Substitutions in a minibinder against a Halobacteriales acyl-CoA thioesterase

The target was an acyl-CoA thioesterase from Halobacteriales: MTATAPESRASVRLEESYTETSEVVMPTAGRGAPRYGRAGDAREAATNNLGRALGRWVLHRMDICGAIAARRFSRGQVVTAAIEGVDVHAPIDLGDIAVVTGYVYDIGHTSMDVRVDVRAERPGDGETRETASSDLTFVAIDADGESRPVPRLRCRSQREHDLMARGIDA

The starting design was a 74-residue minibinder: MKRIRLRLKGGIEIAGEILDELLENYTPEEVVEIVKKYIKKYGLPHVSVEVEDEKETAELIYKNGKIKETLKER

Backbone model:
């Protein structure tokens, strides 16, 4: 099933890390517990008083999606080491579906650079729009919390090369 | 709708707090002033923001006590 060379256990394709998560922007902000969060999880409040998704809510979903991508890539525990940046160019409104995608596009010895993008899908018609992106750095860790090496990153398809270029250009 | 590009060395919680305020109905020039407030509040060593709406683009680059800012009409 390989086009050029057998994939080794020491390398992982970009697409193997590709992750999509989605979540409806819930009603309420600052008045009650989030639908799936506990009391005291302030980052679980989804909207401000005007029905717009809070930046912290969006960033938290980006962190979750990116962590999943990094876990898939490194096959183990990870921690968020840094946010390198976030771009926002459209609002996410109450009732929208936030569709978040993440993938590892570059690596260090123990670190992974993850590109995360958010689209908003309108209820009722399914129309989507790109709303935000971020560039996060994760570090792979062992059971003791010490950093550990990550596999090599491999791109084979044109899609993977295009995705890698998009992450690097961020 | 305005576009915001925020870069900082910090944790996600601080970035989220800042972003929440920047996404309120402020002009690009006002956004730059808000970021200065957060630089002081958290002692941020490095931050940059670029913000653009229909009328203007504002940019602030802060690094180790040095501020560089621009405002350009579109």
């Amino acid at each position: 099933m390989t086009a050029t060379a057998p994939e080794s256990r020491a390398s992982v394709r970009l697409e193997e890390s590709y992750t999509e998560t989605s979540e409806v922007v819930m009603p309420t902000a600052g008045r009650g517990a989030p639908r799936y969060g506990r009391a005291g999880d302030a980052r679980e409040a989804a909207t401000n008083n005007l029905g717009r998704a809070l930046g912290r809510w969006v960033l938290h979903r980006m962190d979750i999606c990116g962590a999943i991508a990094a876990r898939r890539f490194s096959r183990g525990q990870v921690v968020t080491a840094a946010i390198e940046g976030v771009d926002v160019h459209a609002p996410i409104d109450l009732g929208d579906i936030a569709v978040v995608t993440g993938y590892v596009y570059d690596i260090g010895h123990t670190s992974m650079d993850v590109r995360v993008d958010v689209r908003a899908e309108r209820p009722g018609d399914g129309e989507t729009r790109e709303t935000a992106s971020s560039d996060l750095t994760f570090v792979a860790i062992d059971a003791d919390g010490e950093s550990r090496p990550v596999p090599r990153l491999r791109c084979r398809s044109q899609r993977e090369h295009d995705l890698m270029a998009r992450g690097i250009d961020a | 709708m305005k576009r915001i590009r925020l870069r900082l060395k910090g944790g996600i919680e601080i970035a989220g707090e800042i972003l929440d305020e920047l996404l309120e109905n402020y002009t690009p020039e006002e956004v730059v002033e808000i970021v200065k407030k957060y630089i002081k509040k958290y002692g941020l060593p490095h931050v940059s923001v670029e913000v653009e709406d229909e009328k203007e683009t504002a940019e602030l680059i802060y690094k180790n006590g040095k501020i560089k800012e621009t405002l350009k009409e579109r």

All structures and outcomes described here were computed, and none was measured in an experiment.

The first variant made G10I in a binder loop, where glycine had only grazed target I83. It ranked better and became the baseline. The new I10 formed a backbone hydrogen bond with target I83, and binder K9 settled against target A82. A residue less flexible than glycine may have held the loop in a shape suited to pairing with the target strand.

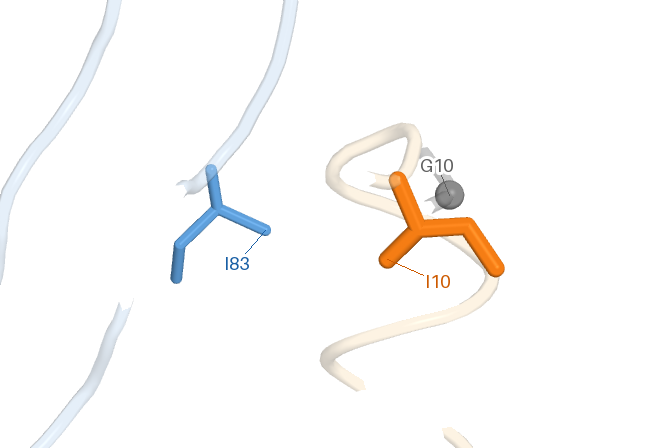
G10I is shown beside target I83, with the old residue in gray, the new side chain in orange and the target in blue. In every panel, a dashed line is a polar contact in that particular model; some don't hold up in repeat predictions, and the text doesn't count them.

R3W replaced an arginine on the binder's first strand that rested against target H89. The ranking hardly moved, and the substitution was not kept. Tryptophan lay against the same histidine, so its larger surface apparently added little.

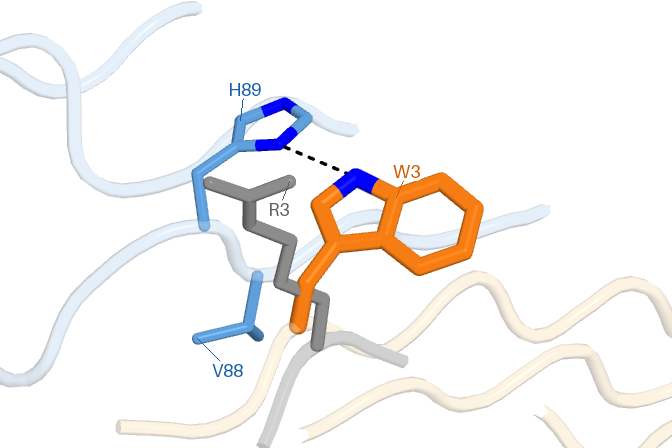
R3W is shown with target V88 and H89.

Further along that strand, R7W replaced an arginine that formed a salt bridge with target D87. This variant came out behind in the prediction. Tryptophan only brushed target E84 and G85. Binder R3 picked up a bridge to D87, but that seemingly did not make up for the lost charge pair.

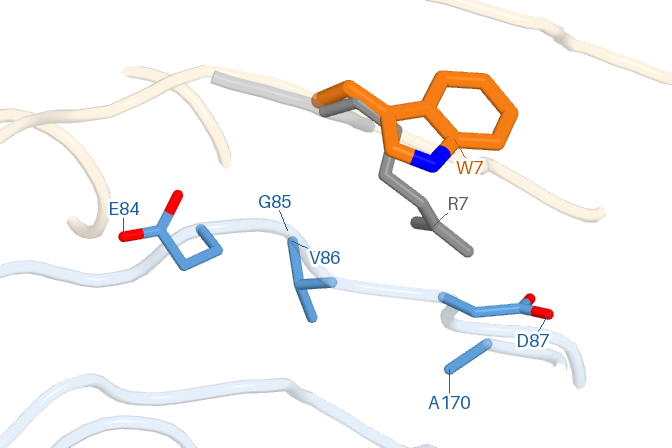
R7W is shown with target E84, G85, V86 and D87.

R3F+K9R changed the binder arginine beside target H89 and the loop lysine lying against target A82 and E84. The pair was predicted to strengthen binding and was carried forward. F3 kept the histidine contact, while R9 kept both of the lysine's contacts and added a salt bridge to target E84. That bridge was a plausible source of the gain, although neither substitution was tried alone.

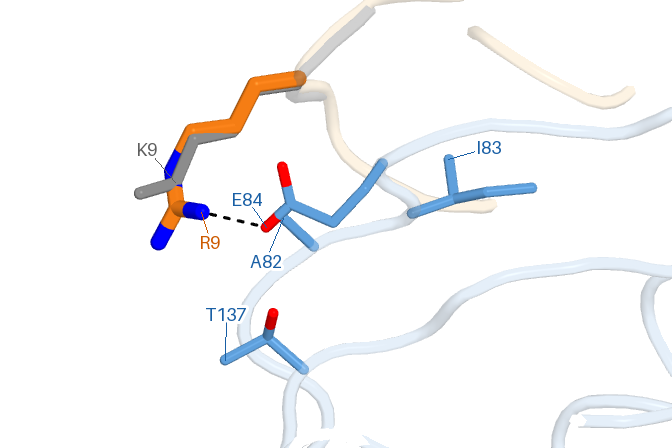
K9R is shown with target A82, I83 and E84.

I4F+L8S altered two binder residues whose backbones hydrogen-bonded to target V88 and E84, respectively. It ranked lower than the baseline. Both bonds survived, and F4 added packing against V88, so the contacts did not explain the decline.

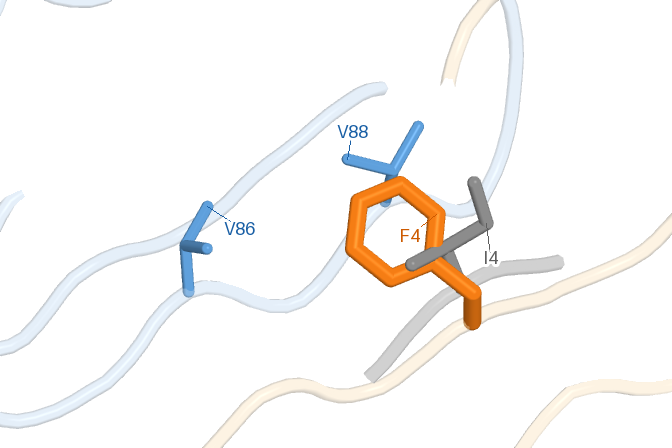
I4F is shown with target V86 and V88.

In F3Y+I10V+L23A, the outgoing phenylalanine had touched target H89, the isoleucine had bonded to the backbone of target I83, and the helix leucine had leaned on target V88. The variant ranked far worse. V10 preserved the backbone bond, but Y3 made only glancing contacts, A23 had no stable partner, and binder L6 lost its packing against target V86. Thinner hydrophobic packing probably contributed, though no single substitution could be blamed.

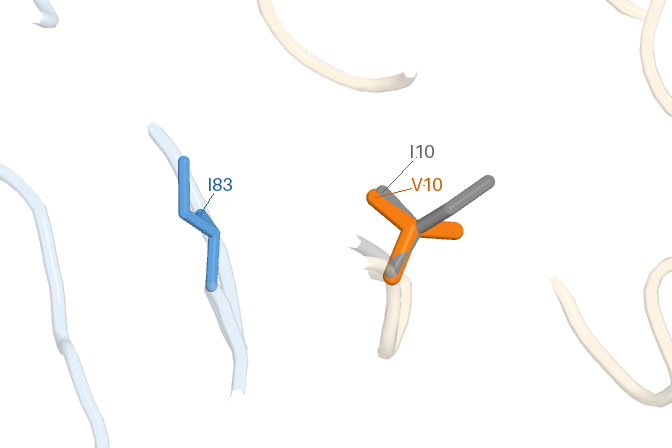
I10V is shown with target I83.

I10L, on its own, replaced the binder isoleucine paired with the backbone of target I83. It came out about level in the prediction, leaving the baseline unchanged. Leucine made the same bond, and binder L8 gained contact with I83. This suggested that position 10 worked through its backbone and did not need isoleucine's particular shape.

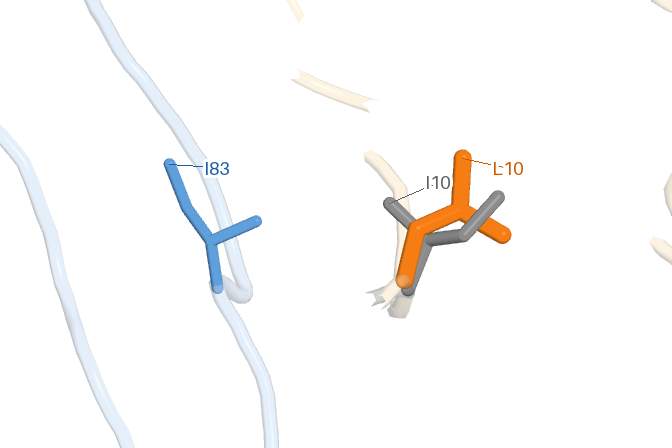
I10L is shown with target I83.

L6D+E17M+L19V involved both strand and helix of the binder. L6 had hydrogen-bonded to and packed against target V86, E17 had skimmed target R56, and L19 had sat against target G55, L59 and V86. The combination came out far behind, and the prediction could not place the binder reliably. Putting a charge into a hydrophobic patch while shortening a leucine on the same patch was a likely cause.

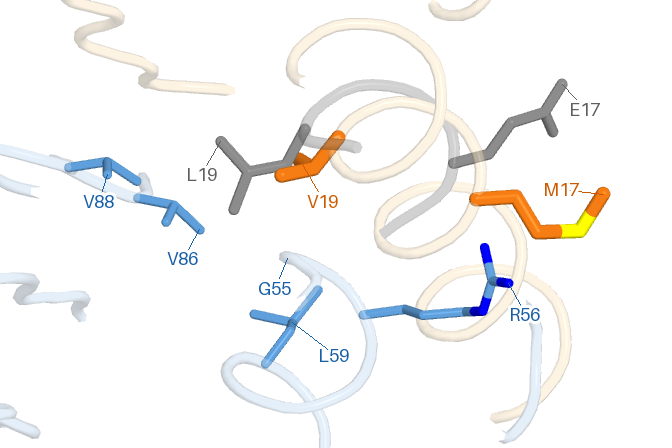
L19V+E17M is shown with target G55, R56, L59 and V86.

The next variant, I4V+L6Y+E17W, replaced the binder residues paired with target V88 and V86, along with the glutamate near target R56. It was predicted to weaken binding greatly. Yet both backbone bonds remained, Y6 still lay against V86, and W17 packed against R56. Binder R7 and A15 also gained contacts, with target V86 and I83. Nothing in these contacts accounted for the drop, though tyrosine may have fitted poorly in leucine's space.

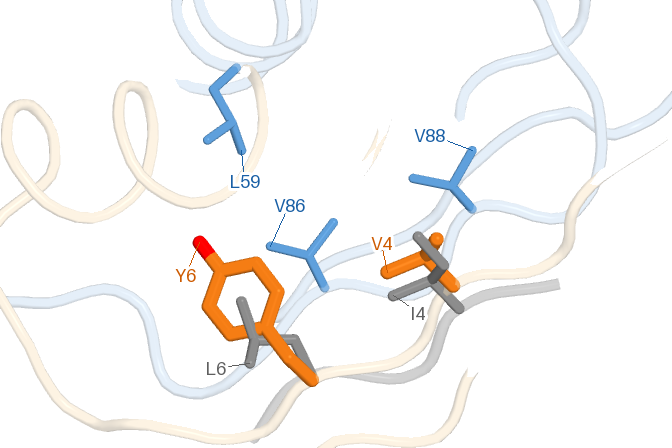
L6Y+I4V is shown with target L59, V86 and V88.

I10L+D20V combined the earlier loop substitution beside target I83 with one in the binder's first helix. There, D20 had touched target L54 and R56, hydrogen-bonded to the backbone of G55 and R56, and formed a salt bridge with R56. The pair ranked worse. V20 lay against target R52 and R56 without any of those polar bonds. Binder L8 and A15 gained contact with target I83, while binder L6 and L19 lost some packing. Since I10L alone had been neutral, losing the aspartate was the probable cause.

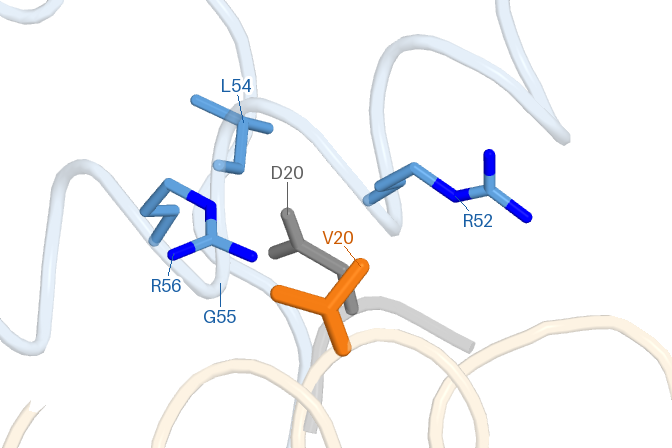
D20V is shown with target R52, L54, G55 and R56.

F3Y+L19E+L23W changed the binder phenylalanine at target H89 and two helix leucines, which together covered target G55, L59, V86 and V88. This variant ranked far lower. No dependable bound arrangement emerged, so its contacts could not be read. Burying glutamate against nonpolar residues would be costly, and tryptophan may have crowded the site, but their effects were not separated.

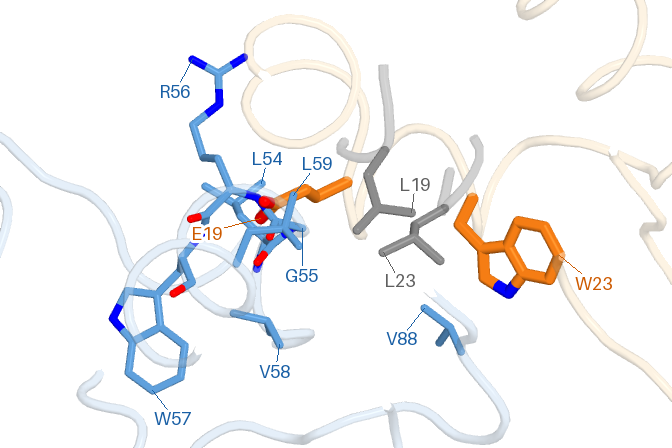
L19E+L23W is overlaid on the baseline's pose, with target G55, R56, L59 and V88.

With L6I+L8T, the binder leucines paired with target V86 and E84 gave way to beta-branched residues. Predicted binding was essentially unchanged, and the baseline stayed. Both backbone bonds held. Position 6 lost its packing against V86 while binder A15 gained contact with target I83, perhaps an even trade.

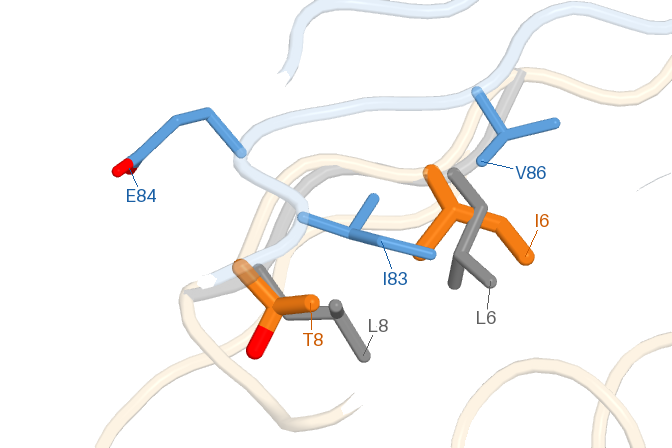
L6I+L8T is shown with target I83, E84 and V86.

M1N+L8A+I12V replaced the binder's terminal methionine on target P91, the loop leucine bonded to target E84, and a helix isoleucine against target T80 and I83. It came out ahead in the prediction and became the baseline. N1 scarcely reached P91, A8 kept the backbone bond, and V12 lay against target D63 and I83. Smaller side chains may have let the loop and helix seat more comfortably, but the contacts gave no clear explanation and the credit could not be divided.

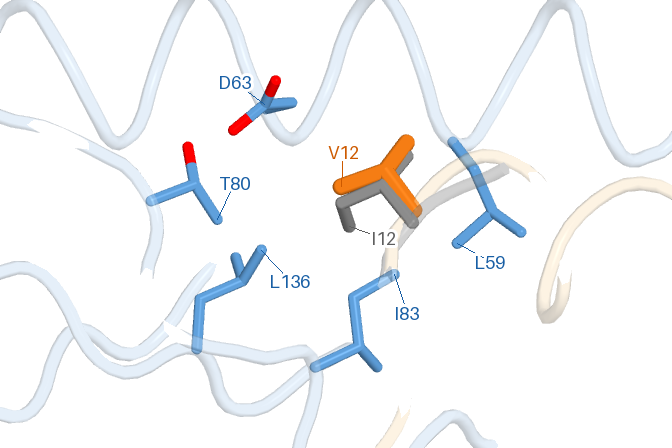
I12V is shown with target D63, T80 and I83.

R7K+R9Y exchanged the binder arginines that formed salt bridges with target D87 and E84. Against the new baseline, it ranked lower. K7 only brushed target E84, G85 and A170, while Y9 kept the packing against target A82 and E84. Both bridges were gone, which probably explained the result; lysine retained the charge but did not reproduce arginine's pairing.

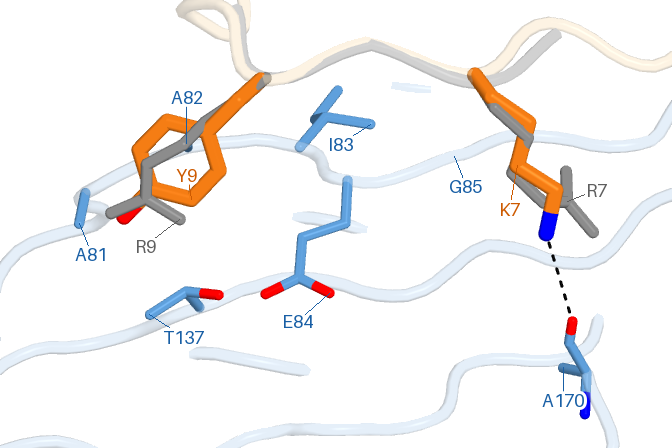
R9Y+R7K is shown with target A82, E84, G85 and A170.

I4N+A8H put polar side chains on the binder residues whose backbones paired with target V88 and E84. A large weakening of binding was predicted, and the binder's placement became uncertain. Asparagine may have removed hydrophobic support from the strand, or histidine may have disturbed the loop.

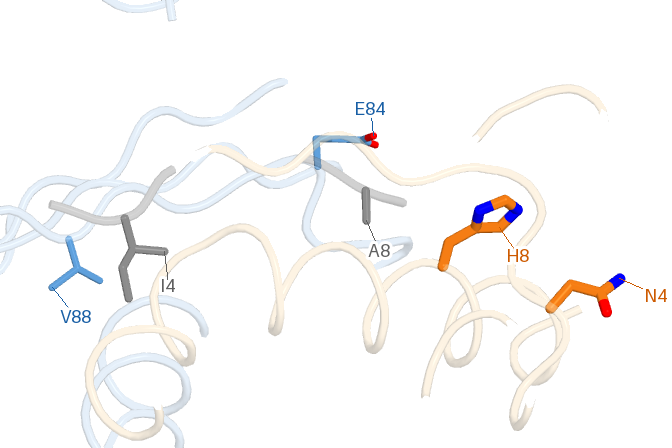
A8H+I4N is overlaid on the baseline's pose, with target E84 and V88.

A15V enlarged a binder helix residue that lay just within reach of target L59 and I83. It ranked far worse. Valine packed against both, but binder R9 lost its contact with target A82. The branched side chain may have wedged the helix away from its preferred seat, and valine also favors helices less than alanine does.

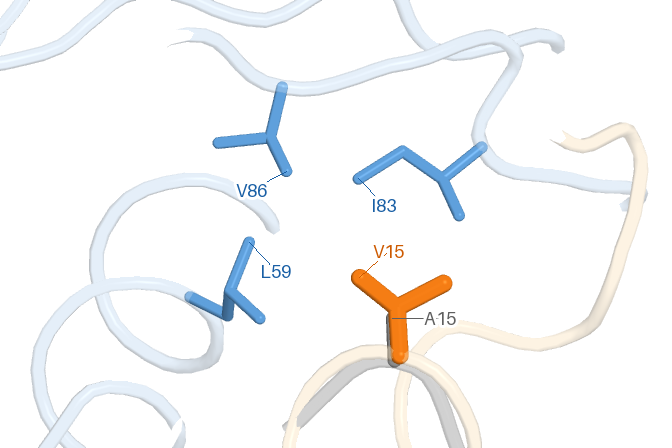
A15V is shown with target L59, I83 and V86.

The best design carried M1N+R3F+L8A+K9R+G10I+I12V and ranked far higher than the start, with a confidently predicted interface: NKFIRLRARIGVEIAGEILDELLENYTPEEVVEIVKKYIKKYGLPHVSVEVEDEKETAELIYKNGKIKETLKER

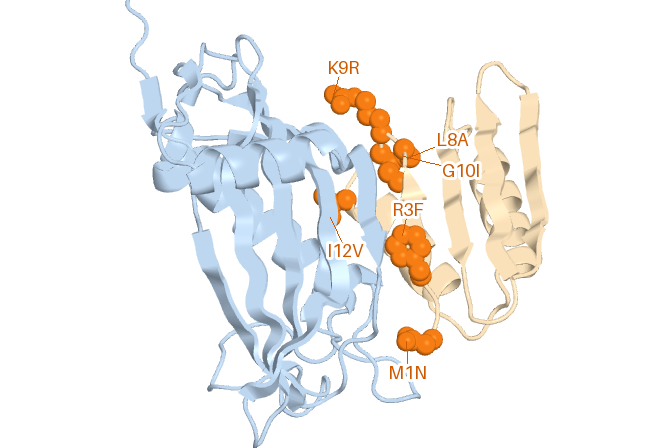
The final complex is shown with the target in pale blue, the binder in pale orange and the side chains that differ from the start as orange spheres.

Overall, the predictions favored a binder that paired with the target's strand, through backbone bonds from binder positions 4, 6, 8 and 10 to target V88, V86, E84 and I83. Isoleucine or leucine suited position 10 better than glycine, and alanine sufficed at 8. Arginines at 5, 7 and 9 met target D87 and E84, with phenylalanine at 3 against target H89. On the binder helix, the favored arrangement had V12 against target D63 and I83, leucines at 19 and 23 over the patch around target L59 and V88, and D20 bonded to target G55 and R56.

The predictions disfavored giving up those salt bridges or enlarging binder A15 to valine. Variants with polar or aromatic residues at 4 and 6, or without the leucines at 19 and 23, also fell behind, although always with other substitutions present. Medium-sized aliphatic side chains were the best-supported choice at those positions, and added contact alone did not reliably improve predicted binding.